Shaping a nanobody against a yeast proteasome subunit

A histidine sits amid tyrosines and aliphatic side chains on a helical face of proteasome subunit beta type-1 from Saccharomyces cerevisiae, with acidic residues nearby. This face is the target of the nanobody below. Every structure and binding outcome here comes from computation, and none from experiment.

Target sequence: TSIMAVTFKDGVILGADSRTTTGAYIANRVTDKLTRVHDKIWCCRSGSAADTQAIADIVQYHLELYTSQYGTPSTETAASVFKELCYENKDNLTAGIIVAGYDDKNKGEVYTIPLGGSVHKLPYAIAGSGSTFIYGYCDKNFRENMSKEETVDFIKHSLSQAIKWDGSSGGVIRMVVLTAAGVERLIFYPDEYEQL

Starting nanobody: EVQLVESGGGLVQPGGSLRLSCAASGFTLRRYNMGWFRQAPGQEREFVALILAILDPTDYSDSAKGRFTISRDNAKNTVYLQMNSLKPEDTGVYFCAANSLLRRGPSEESFQYWGQGTQVTVSS

Predicted starting complex, target first:
Amino acid sequence: TSIMAVTFKDGVILGADSRTTTGAYIANRVTDKLTRVHDKIWCCRSGSAADTQAIADIVQYHLELYTSQYGTPSTETAASVFKELCYENKDNLTAGIIVAGYDDKNKGEVYTIPLGGSVHKLPYAIAGSGSTFIYGYCDKNFRENMSKEETVDFIKHSLSQAIKWDGSSGGVIRMVVLTAAGVERLIFYPDEYEQL
Amino acid sequence: EVQLVESGGGLVQPGGSLRLSCAASGFTLRRYNMGWFRQAPGQEREFVALILAILDPTDYSDSAKGRFTISRDNAKNTVYLQMNSLKPEDTGVYFCAANSLLRRGPSEESFQYWGQGTQVTVSS
């Protein structure tokens, strides 16, 4: 699994590969690892597919109830709900989660929740087995306040390299763009990203 | 040992009010999602109200919305159900329930701890 989220000038973009494996076996080559928990609050899922889907379902239900009483949750609020669940249940979970969201007050934000259930706010985050191959590239090439196009290219290059070197990552590159304008889904096929 | 003990039930006329209490012992209430369920004679146990552990969001059945209010007092380790504008259809045994995780909304199968129940009768 190779997942990332990147803040940029107009918001935040989530990106993921699409491969799910059971050992060496490719169980799904078109998995959607980018999961909505609220209109403009999404997560990237790594680790156990079952555990991370269950956590996302719990958070989605929680934020639905929260919204009905308190209004739209902040990205930080959503991250704290994810953190509480991951920390309190760490012995029974395998979940590495990146939380990304947009609101007009705070703009794009990224929170990463590694195994163990700590929470860290970052300008961008990478996770999953494939992330081990792209730390250096991301550190050198990330800039604050990039354009949408620059951010899409940064994620595409990063995930293309992670997919190339990580046998547990592959398939298509999926992205979700969160801005004031709304939510946009992107997909990139091997024919394009393998040319990079 | 985890225990939930309901109280405050009784006989009340239509349009009246009752406040049910659920005292918890053997665990810290603030870490648990808490719910109220009810069961009329010959019926399945049905969801009434829920309060989540994190930030206290609440949910209600359609029949409870606008008439019932769930709340908690963590210092007293107690959950309340304020029931107003009671109707004969509200008659039944009311159960307090708890769980630490709630994946799919409030169903009977989602709760691991239950009280013994308190009778509420709404009759002329």
């Amino acid at each position: 699994t190779s997942i990332m989220a990147v803040t940029f000038k107009d918001g935040v973009i989530l990106g993921a590969d699409s491969r799910t494996t059971t050992g060496a076996y490719i169980a799904n080559r078109v998995t959607d690892k980018l999961t909505r928990v609220h209109d403009k609050i999404w997560c990237c899922r790594s680790g156990s597919a079952a555990d991370t889907q269950a956590i996302a379902d719990i958070v989605q239900y929680h934020l639905e109830l929260y919204t009905s009483q308190y209004g739209t949750p902040s990205t930080e609020t959503a991250a704290s709900v994810f953190k509480e669940l991951c920390y309190e249940n760490k012995d029974n979970l395998t979940a590495g989660i990146i939380v990304a969201g947009y609101d007009d007050k705070n703009k794009g934000e990224v929170y990463t929740i590694p195994l163990g259930g700590s929470v860290h706010k970052l300008p961008y985050a990478i996770a999953g087995s494939g992330s081990t191959f792209i730390y250096g590239y991301c550190d050198k090439n990330f800039r604050e306040n990039m354009s949408k196009e620059e951010t899409v290219d940064f994620i595409k290059h990063s995930l293309s390299q992670a997919i190339k070197w990580d046998g547990s990552s592959g398939g298509v590159i999926r992205m979700v763009v969160l801005t004031a304008a709304g939510v946009e889904r992107l997909i990139f096929y091997p024919d394009e990203y393998e040319q990079l | 040992e985890v225990q939930l003990v309901e109280s405050g039930g009784g006989l009340v006329q239509p349009g009246g009010s009752l406040r049910l209490s659920c005292a918890a012992s053997g665990f810290t209430l603030r870490r648990y999602n808490m719910g109220w369920f009810r069961q009329a004679p010959g019926q399945e146990r049905e969801f009434v109200a829920l309060i989540l552990a994190i930030l206290d969001p609440t949910d209600y059945s359609d029949s409870a919305k606008g008439r019932f209010t769930i709340s908690r007092d963590n210092a007293k380790n107690t959950v309340y159900l304020q029931m107003n504008s009671l109707k004969p259809e509200d008659t039944g045994v009311y159960f307090c329930a708890a769980n630490s995780l709630l994946r799919r909304g409030p169903s009977e199968e989602s709760f691991q701890y239950w009280g013994q129940g308190t009778q509420v009768t709404v009759s002329s």

Numbering runs sequentially along each chain, with no antibody scheme. At first the binder relies on CDR2: its L50, L52, I54, L55, P57 and D59 cover target Y61, H62, L65, Y66, V81 and E84, and its T58 hydrogen-bonds to target Q69. In CDR1, R31 forms a salt bridge with target E88. Each step makes substitutions in the current lead, initially this nanobody, and is judged against it.

Q: Binder P57, in CDR2, rests against target H62, L65 and Y66. What does P57F do?

A: Predicted affinity is far lower. The phenylalanine meets target H62, Y66 and Y70, but binder L55 leaves target Y66 and binder T58 loses a hydrogen bond to target Q69. Replacing a compact, rigid proline with a bulky ring probably displaces its neighbors.

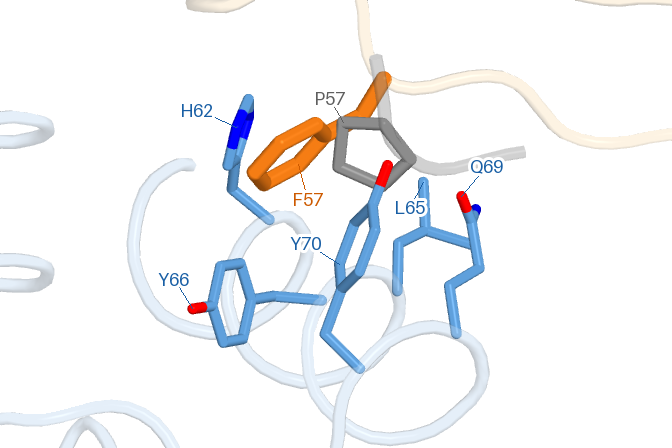
P57F beside target H62, L65, Y66, Q69 and Y70, with the old side chain gray, the new one orange and target residues blue. These views use one predicted model apiece and draw its polar contacts as dashes; the text goes by what most predictions agree on, which may be fewer bonds.

Q: In CDR3, P106 only grazes target Y61. How does P106F fare?

A: It scores level with the current lead and is not kept. The new ring also just skims target Y61, so it seems to bury little extra surface.

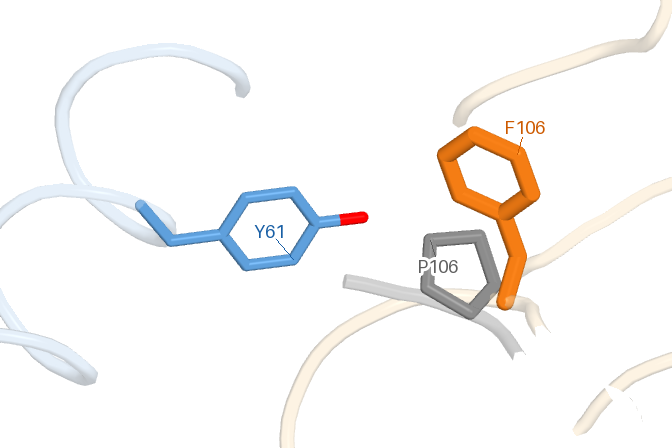
P106F near target Y61.

Q: Binder L101, in CDR3, lightly brushes target I58, L85 and N89, while T28 and N33 in CDR1 and E108 in CDR3 make no lasting contact. What follows from T28S, N33D, L101I and E108A together?

A: The calculation disfavors the set. Binder I101 settles against target I58 and L85, and binder R103 pairs with target D57. However, binder L50 leaves target Y61, and binder I54 leaves target H62, which the new aspartate grazes. The CDR2 losses may contribute, but no single substitution can be blamed.

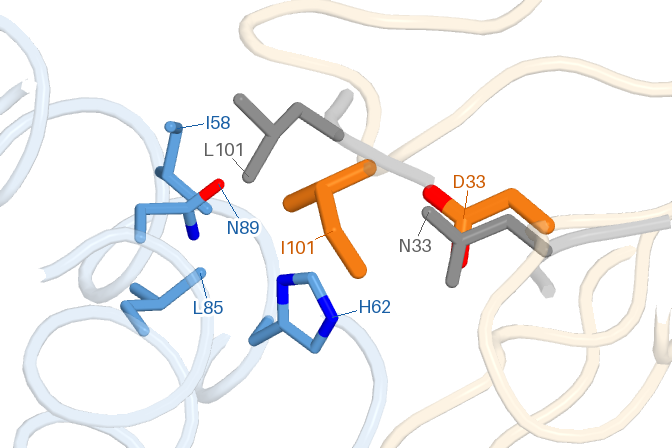
L101I and N33D with target I58, H62, L85 and N89.

Q: Binder I54 lies against target H62, V81 and E84, with a backbone hydrogen bond to that histidine. Binder P57 touches target H62, L65 and Y66, binder D59 touches target L65, and CDR3's R103 grazes target I58. What about I54W, P57E, D59T and R103Y?

A: This variant is far less likely to bind, by the model, which cannot place it reliably on the target. Added bulk at 54 and a charge at 57 may both clash with a largely nonpolar surface, though there are no dependable contacts to confirm it.

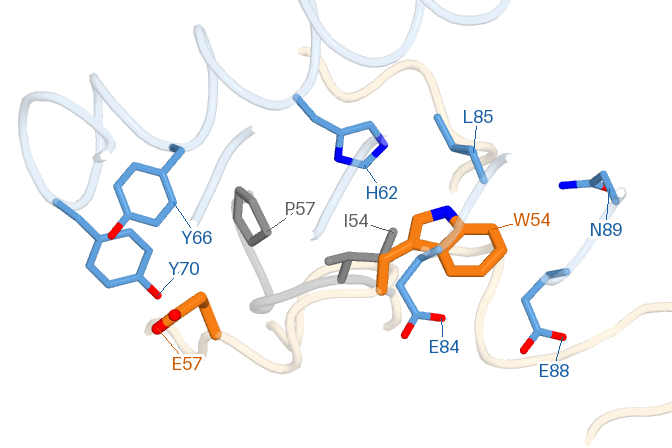
I54W and P57E with target H62, Y66, Y70, E84, L85, E88 and N89.

Q: What does R103Y do alone, given the arginine's faint contact with target I58?

A: Predicted affinity is about unchanged, and the current lead stays. The tyrosine is just as marginal. Binder L50 and I54 lose their hold on target Y61 and H62, respectively, at no net cost. The previous step's collapse therefore probably involves its CDR2 substitutions.

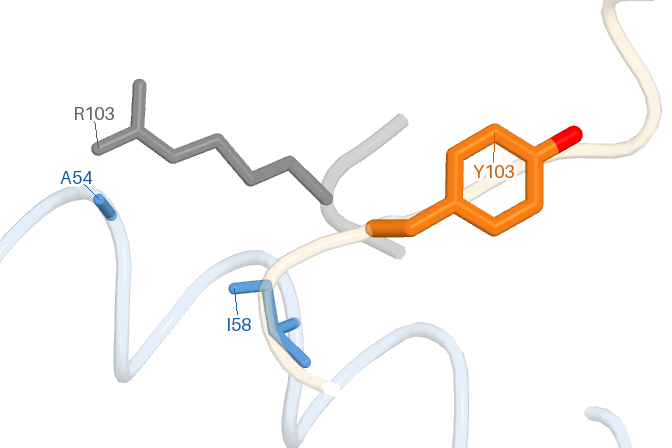
R103Y near target A54 and I58.

Q: Binder L55 leans on target Y66, and binder P57 on target H62, L65 and Y66. In CDR3, R103 and G105 skim target I58 and Y61, respectively. How do L55I, P57G, R103W and G105M perform?

A: They are inferior by the score. Binder I55 reaches target H62, Y66 and V81, the tryptophan meets target N89, and the methionine meets target I58 and Y61. The glycine, though, hardly reaches target L65 and Q69. Losing proline's surface and stiffness may outweigh the gains.

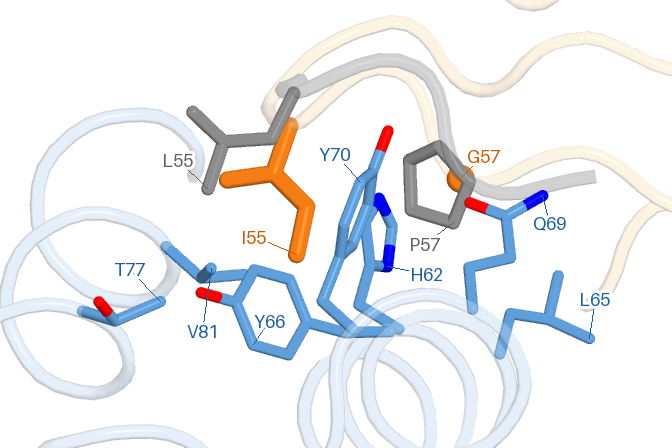
L55I and P57G with target H62, L65, Y66, Q69 and V81.

Q: Binder R103 still sits at the edge of target I58. What comes of R103V?

A: The calculation has no clear preference, so arginine remains. Valine lies against target Y61, while binder L50 leaves that ring and binder I54 leaves target H62. Position 103 appears to tolerate quite different side chains.

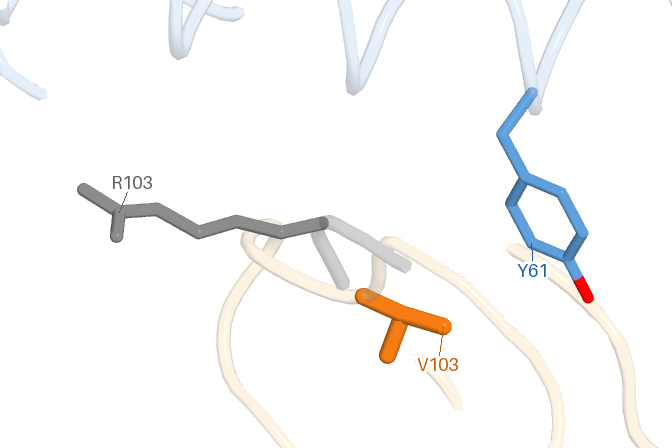
R103V near target Y61, with the old binder laid onto the new pose.

Q: Binder L101 is loosely in touch with target I58, L85 and N89. What is the effect of L101R?

A: It scores below the current lead. Arginine contacts target I58 and hydrogen-bonds to target N89, but binder I54 and P57 both part from target H62. A long, charged side chain may be poorly suited to the space beside target I58 and L85.

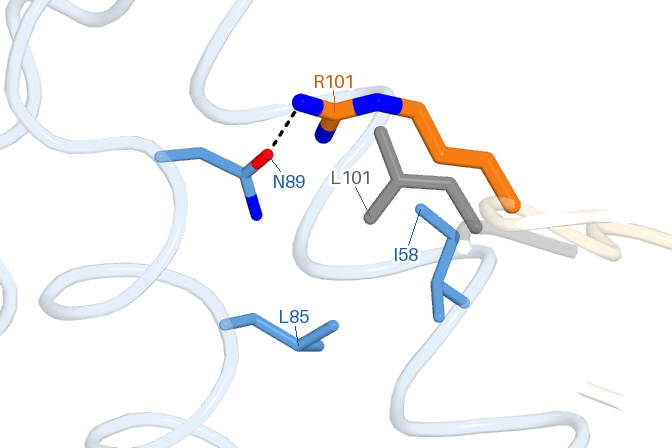
L101R with target I58, L85 and N89.

Q: Besides the loosely placed L101, CDR3 holds R104, S110 and Q112, none in regular contact with the target. What happens with L101I, R104Y, S110V and Q112A?

A: Predicted affinity is higher, and this becomes the current lead. Binder Y104 spreads over target D57, I58 and Y61, and binder I101 meets target L85 and E88, although binder L50 slips off target Y61. An aromatic ring covering nonpolar surface is a plausible cause, but this step does not separate the substitutions.

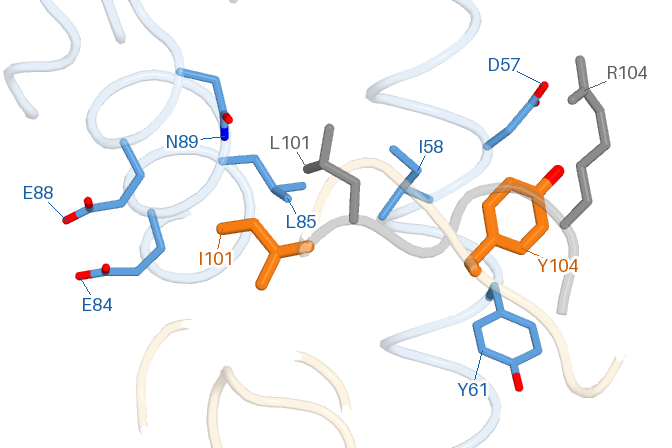
L101I and R104Y with target D57, I58, Y61, L85 and E88.

Q: Binder R31 forms the salt bridge with target E88. How does R31T compare?

A: The variant is about as likely to bind, by the model, and is not adopted. Threonine still touches target E88, without the charge pair. The bridge seems to add little, as is common for ion pairs exposed to water.

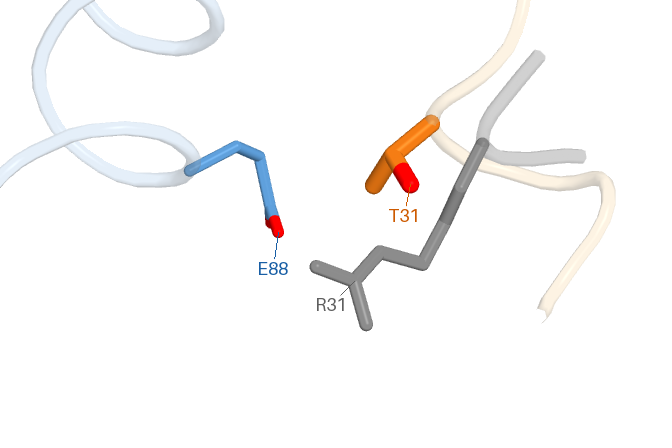
R31T beside target E88.

Q: Binder Y104 covers target D57, I58 and Y61. What does Y104M change?

A: Predicted affinity is lower, so tyrosine stays. Methionine touches the same residues, while binder I54 and P57 lose target H62. Those losses also accompany the neutral R31T, which suggests that the flat ring simply fits here better than a flexible chain.

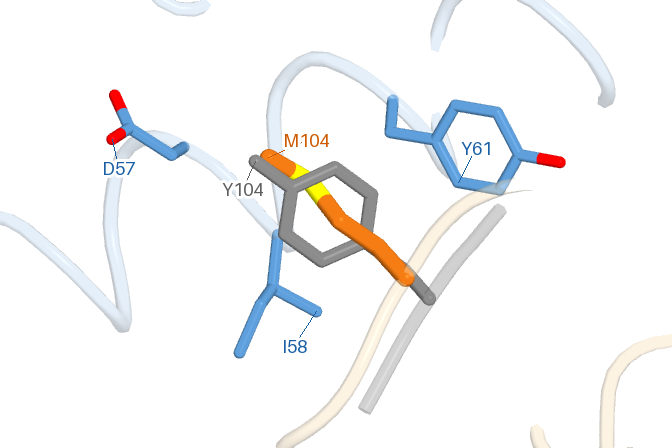
Y104M with target D57, I58 and Y61.

Q: In CDR2, D56 makes only glancing contact with target Q69 and Y70. Where does D56G land?

A: It scores slightly above the current lead and is carried forward. The contacts stay the same and do not explain the gain. Glycine may ease the loop's turn.

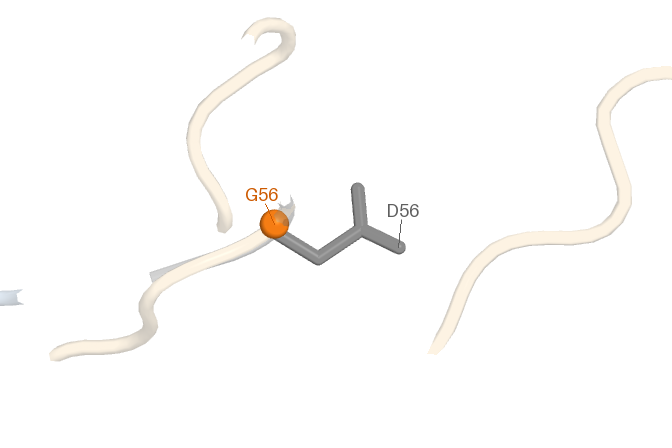
D56G, with no target residue close enough to be drawn.

Q: Binder P106 continues to skim target Y61. What results from P106R?

A: Predicted affinity hardly moves, and proline is retained. The arginine finds no stable partner on the target and presumably faces solvent.

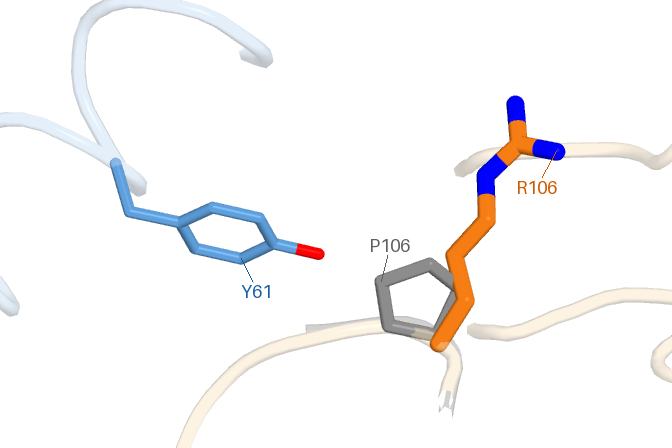
P106R near target Y61.

Q: Binder R31 pairs with target E88, and binder I54 now nestles among target H62, V81, E84 and L85. Binder L50 brushes target Y61 and L65, and binder G105 the same tyrosine. What do R31H, L50I, I54N and G105I yield?

A: The set is strongly disfavored by the calculation, and no trustworthy arrangement of the complex emerges. A polar asparagine beside target V81 and L85 is a reasonable suspect, though the other substitutions may share the blame.

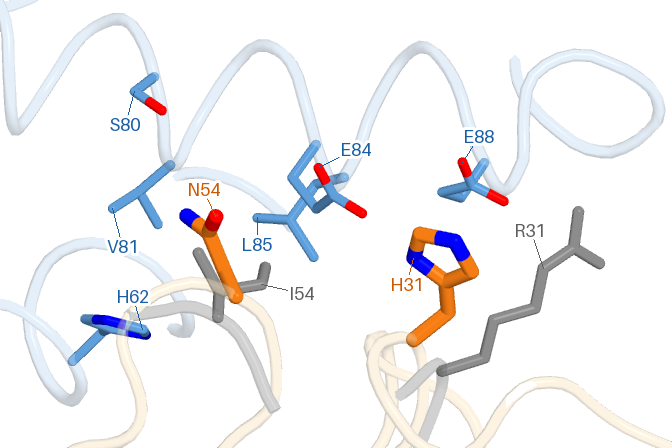
I54N and R31H with target H62, S80, V81, E84, L85 and E88.

Q: L29 in CDR1 and E108 and F111 in CDR3 have no persistent target contact, and binder P106 grazes target Y61. How do L29V, P106R, E108P and F111Y fare?

A: They roughly tie by the score and are set aside. None of the new side chains engages the target. The backbone of binder G56 gains a hydrogen bond to target Y70, while binder Y104 loses target D57.

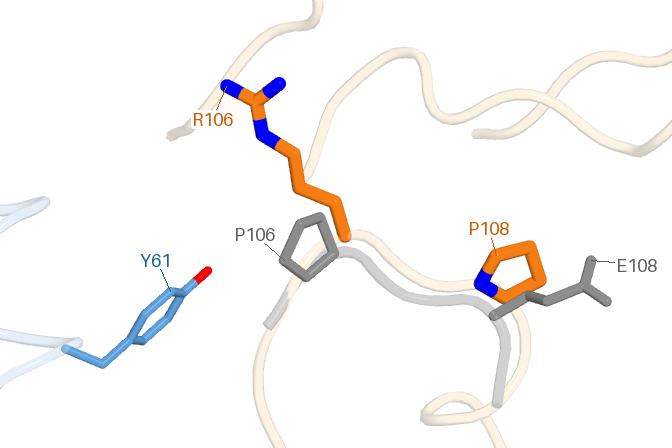
P106R and E108P with target Y61.

Q: Binder N99, in CDR3, likewise lacks a lasting contact. What about L29V, N99A, E108P and F111Y?

A: This combination is superior by the score and becomes the current lead. No contact is gained or lost to account for it. Comparison with the previous step points toward N99A, perhaps acting on the shape of CDR3, but it is not tested alone and the two variants also differ at 106.

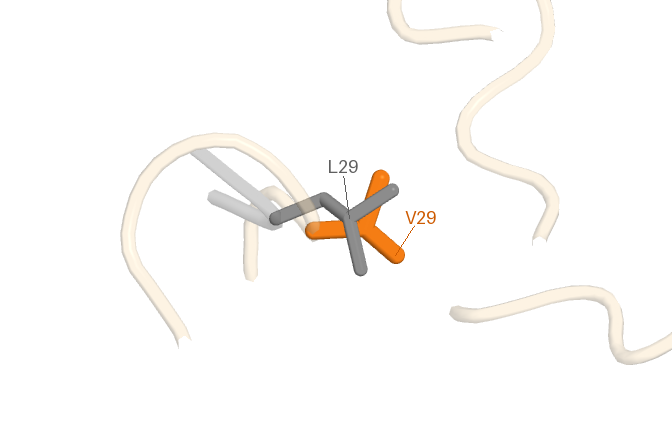
L29V, with no target residue near enough to appear.

Q: Binder I54 sits against target H62, V81, E84 and L85, and binder I101 against target L85. Binder L50 and G105 lie at the fringe of target Y61, with the leucine also skimming target L65. What follows from L50F, I54Y, I101V and G105A?

A: The variant scores far below the current lead. Binder Y54 contacts target E84 and E88, giving up target H62, V81 and L85. The phenylalanine meets target L65, the valine keeps target L85, and the alanine remains marginal. Binder L55, D59 and Y104 lose target Y66, L65 and I58, respectively. Tyrosine may be too large for the space at 54, though its effect is not isolated.

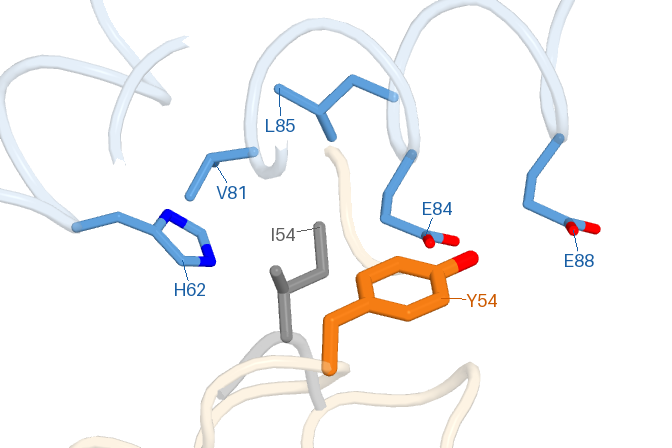
I54Y with target H62, V81, E84, L85 and E88.

The best design overall carries L29V, D56G, N99A, L101I, R104Y, E108P, S110V, F111Y and Q112A. Its predicted affinity is far higher than that of the starting nanobody, and its interface is modelled with confidence.

Final sequence: EVQLVESGGGLVQPGGSLRLSCAASGFTVRRYNMGWFRQAPGQEREFVALILAILGPTDYSDSAKGRFTISRDNAKNTVYLQMNSLKPEDTGVYFCAAASILRYGPSPEVYAYWGQGTQVTVSS

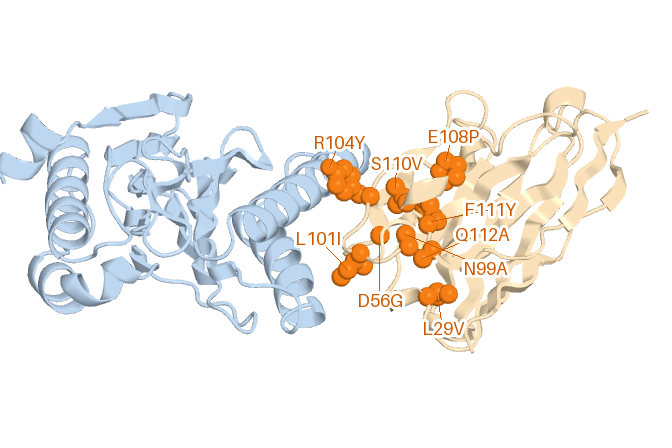
The final complex, with the target pale blue, the binder pale orange and side chains that differ from the start as orange spheres.

The predictions favor a binder that lays compact, nonpolar CDR2 side chains around target H62, L65, Y66 and V81: leucines at 52 and 55, isoleucine at 54 and proline at 57. Alongside them, binder T58 hydrogen-bonds to target Q69, binder D59 rests on target L65, and glycine is slightly preferred at 56. In CDR3 they favor a tyrosine at 104 over target I58 and Y61, with aliphatic residues at 101 against target L85 and at 102 against target I58 and N89. Binder positions 31, 103 and 106 tolerate the single substitutions tried.

The calculation argues against phenylalanine at binder position 57, arginine at 101 and methionine in place of tyrosine at 104. It also disfavors every combination that puts an aromatic or polar residue at 54, or glycine or glutamate at 57. On this face, the predictions favor preserving the close fit of CDR2 while CDR3 covers the neighboring nonpolar surface.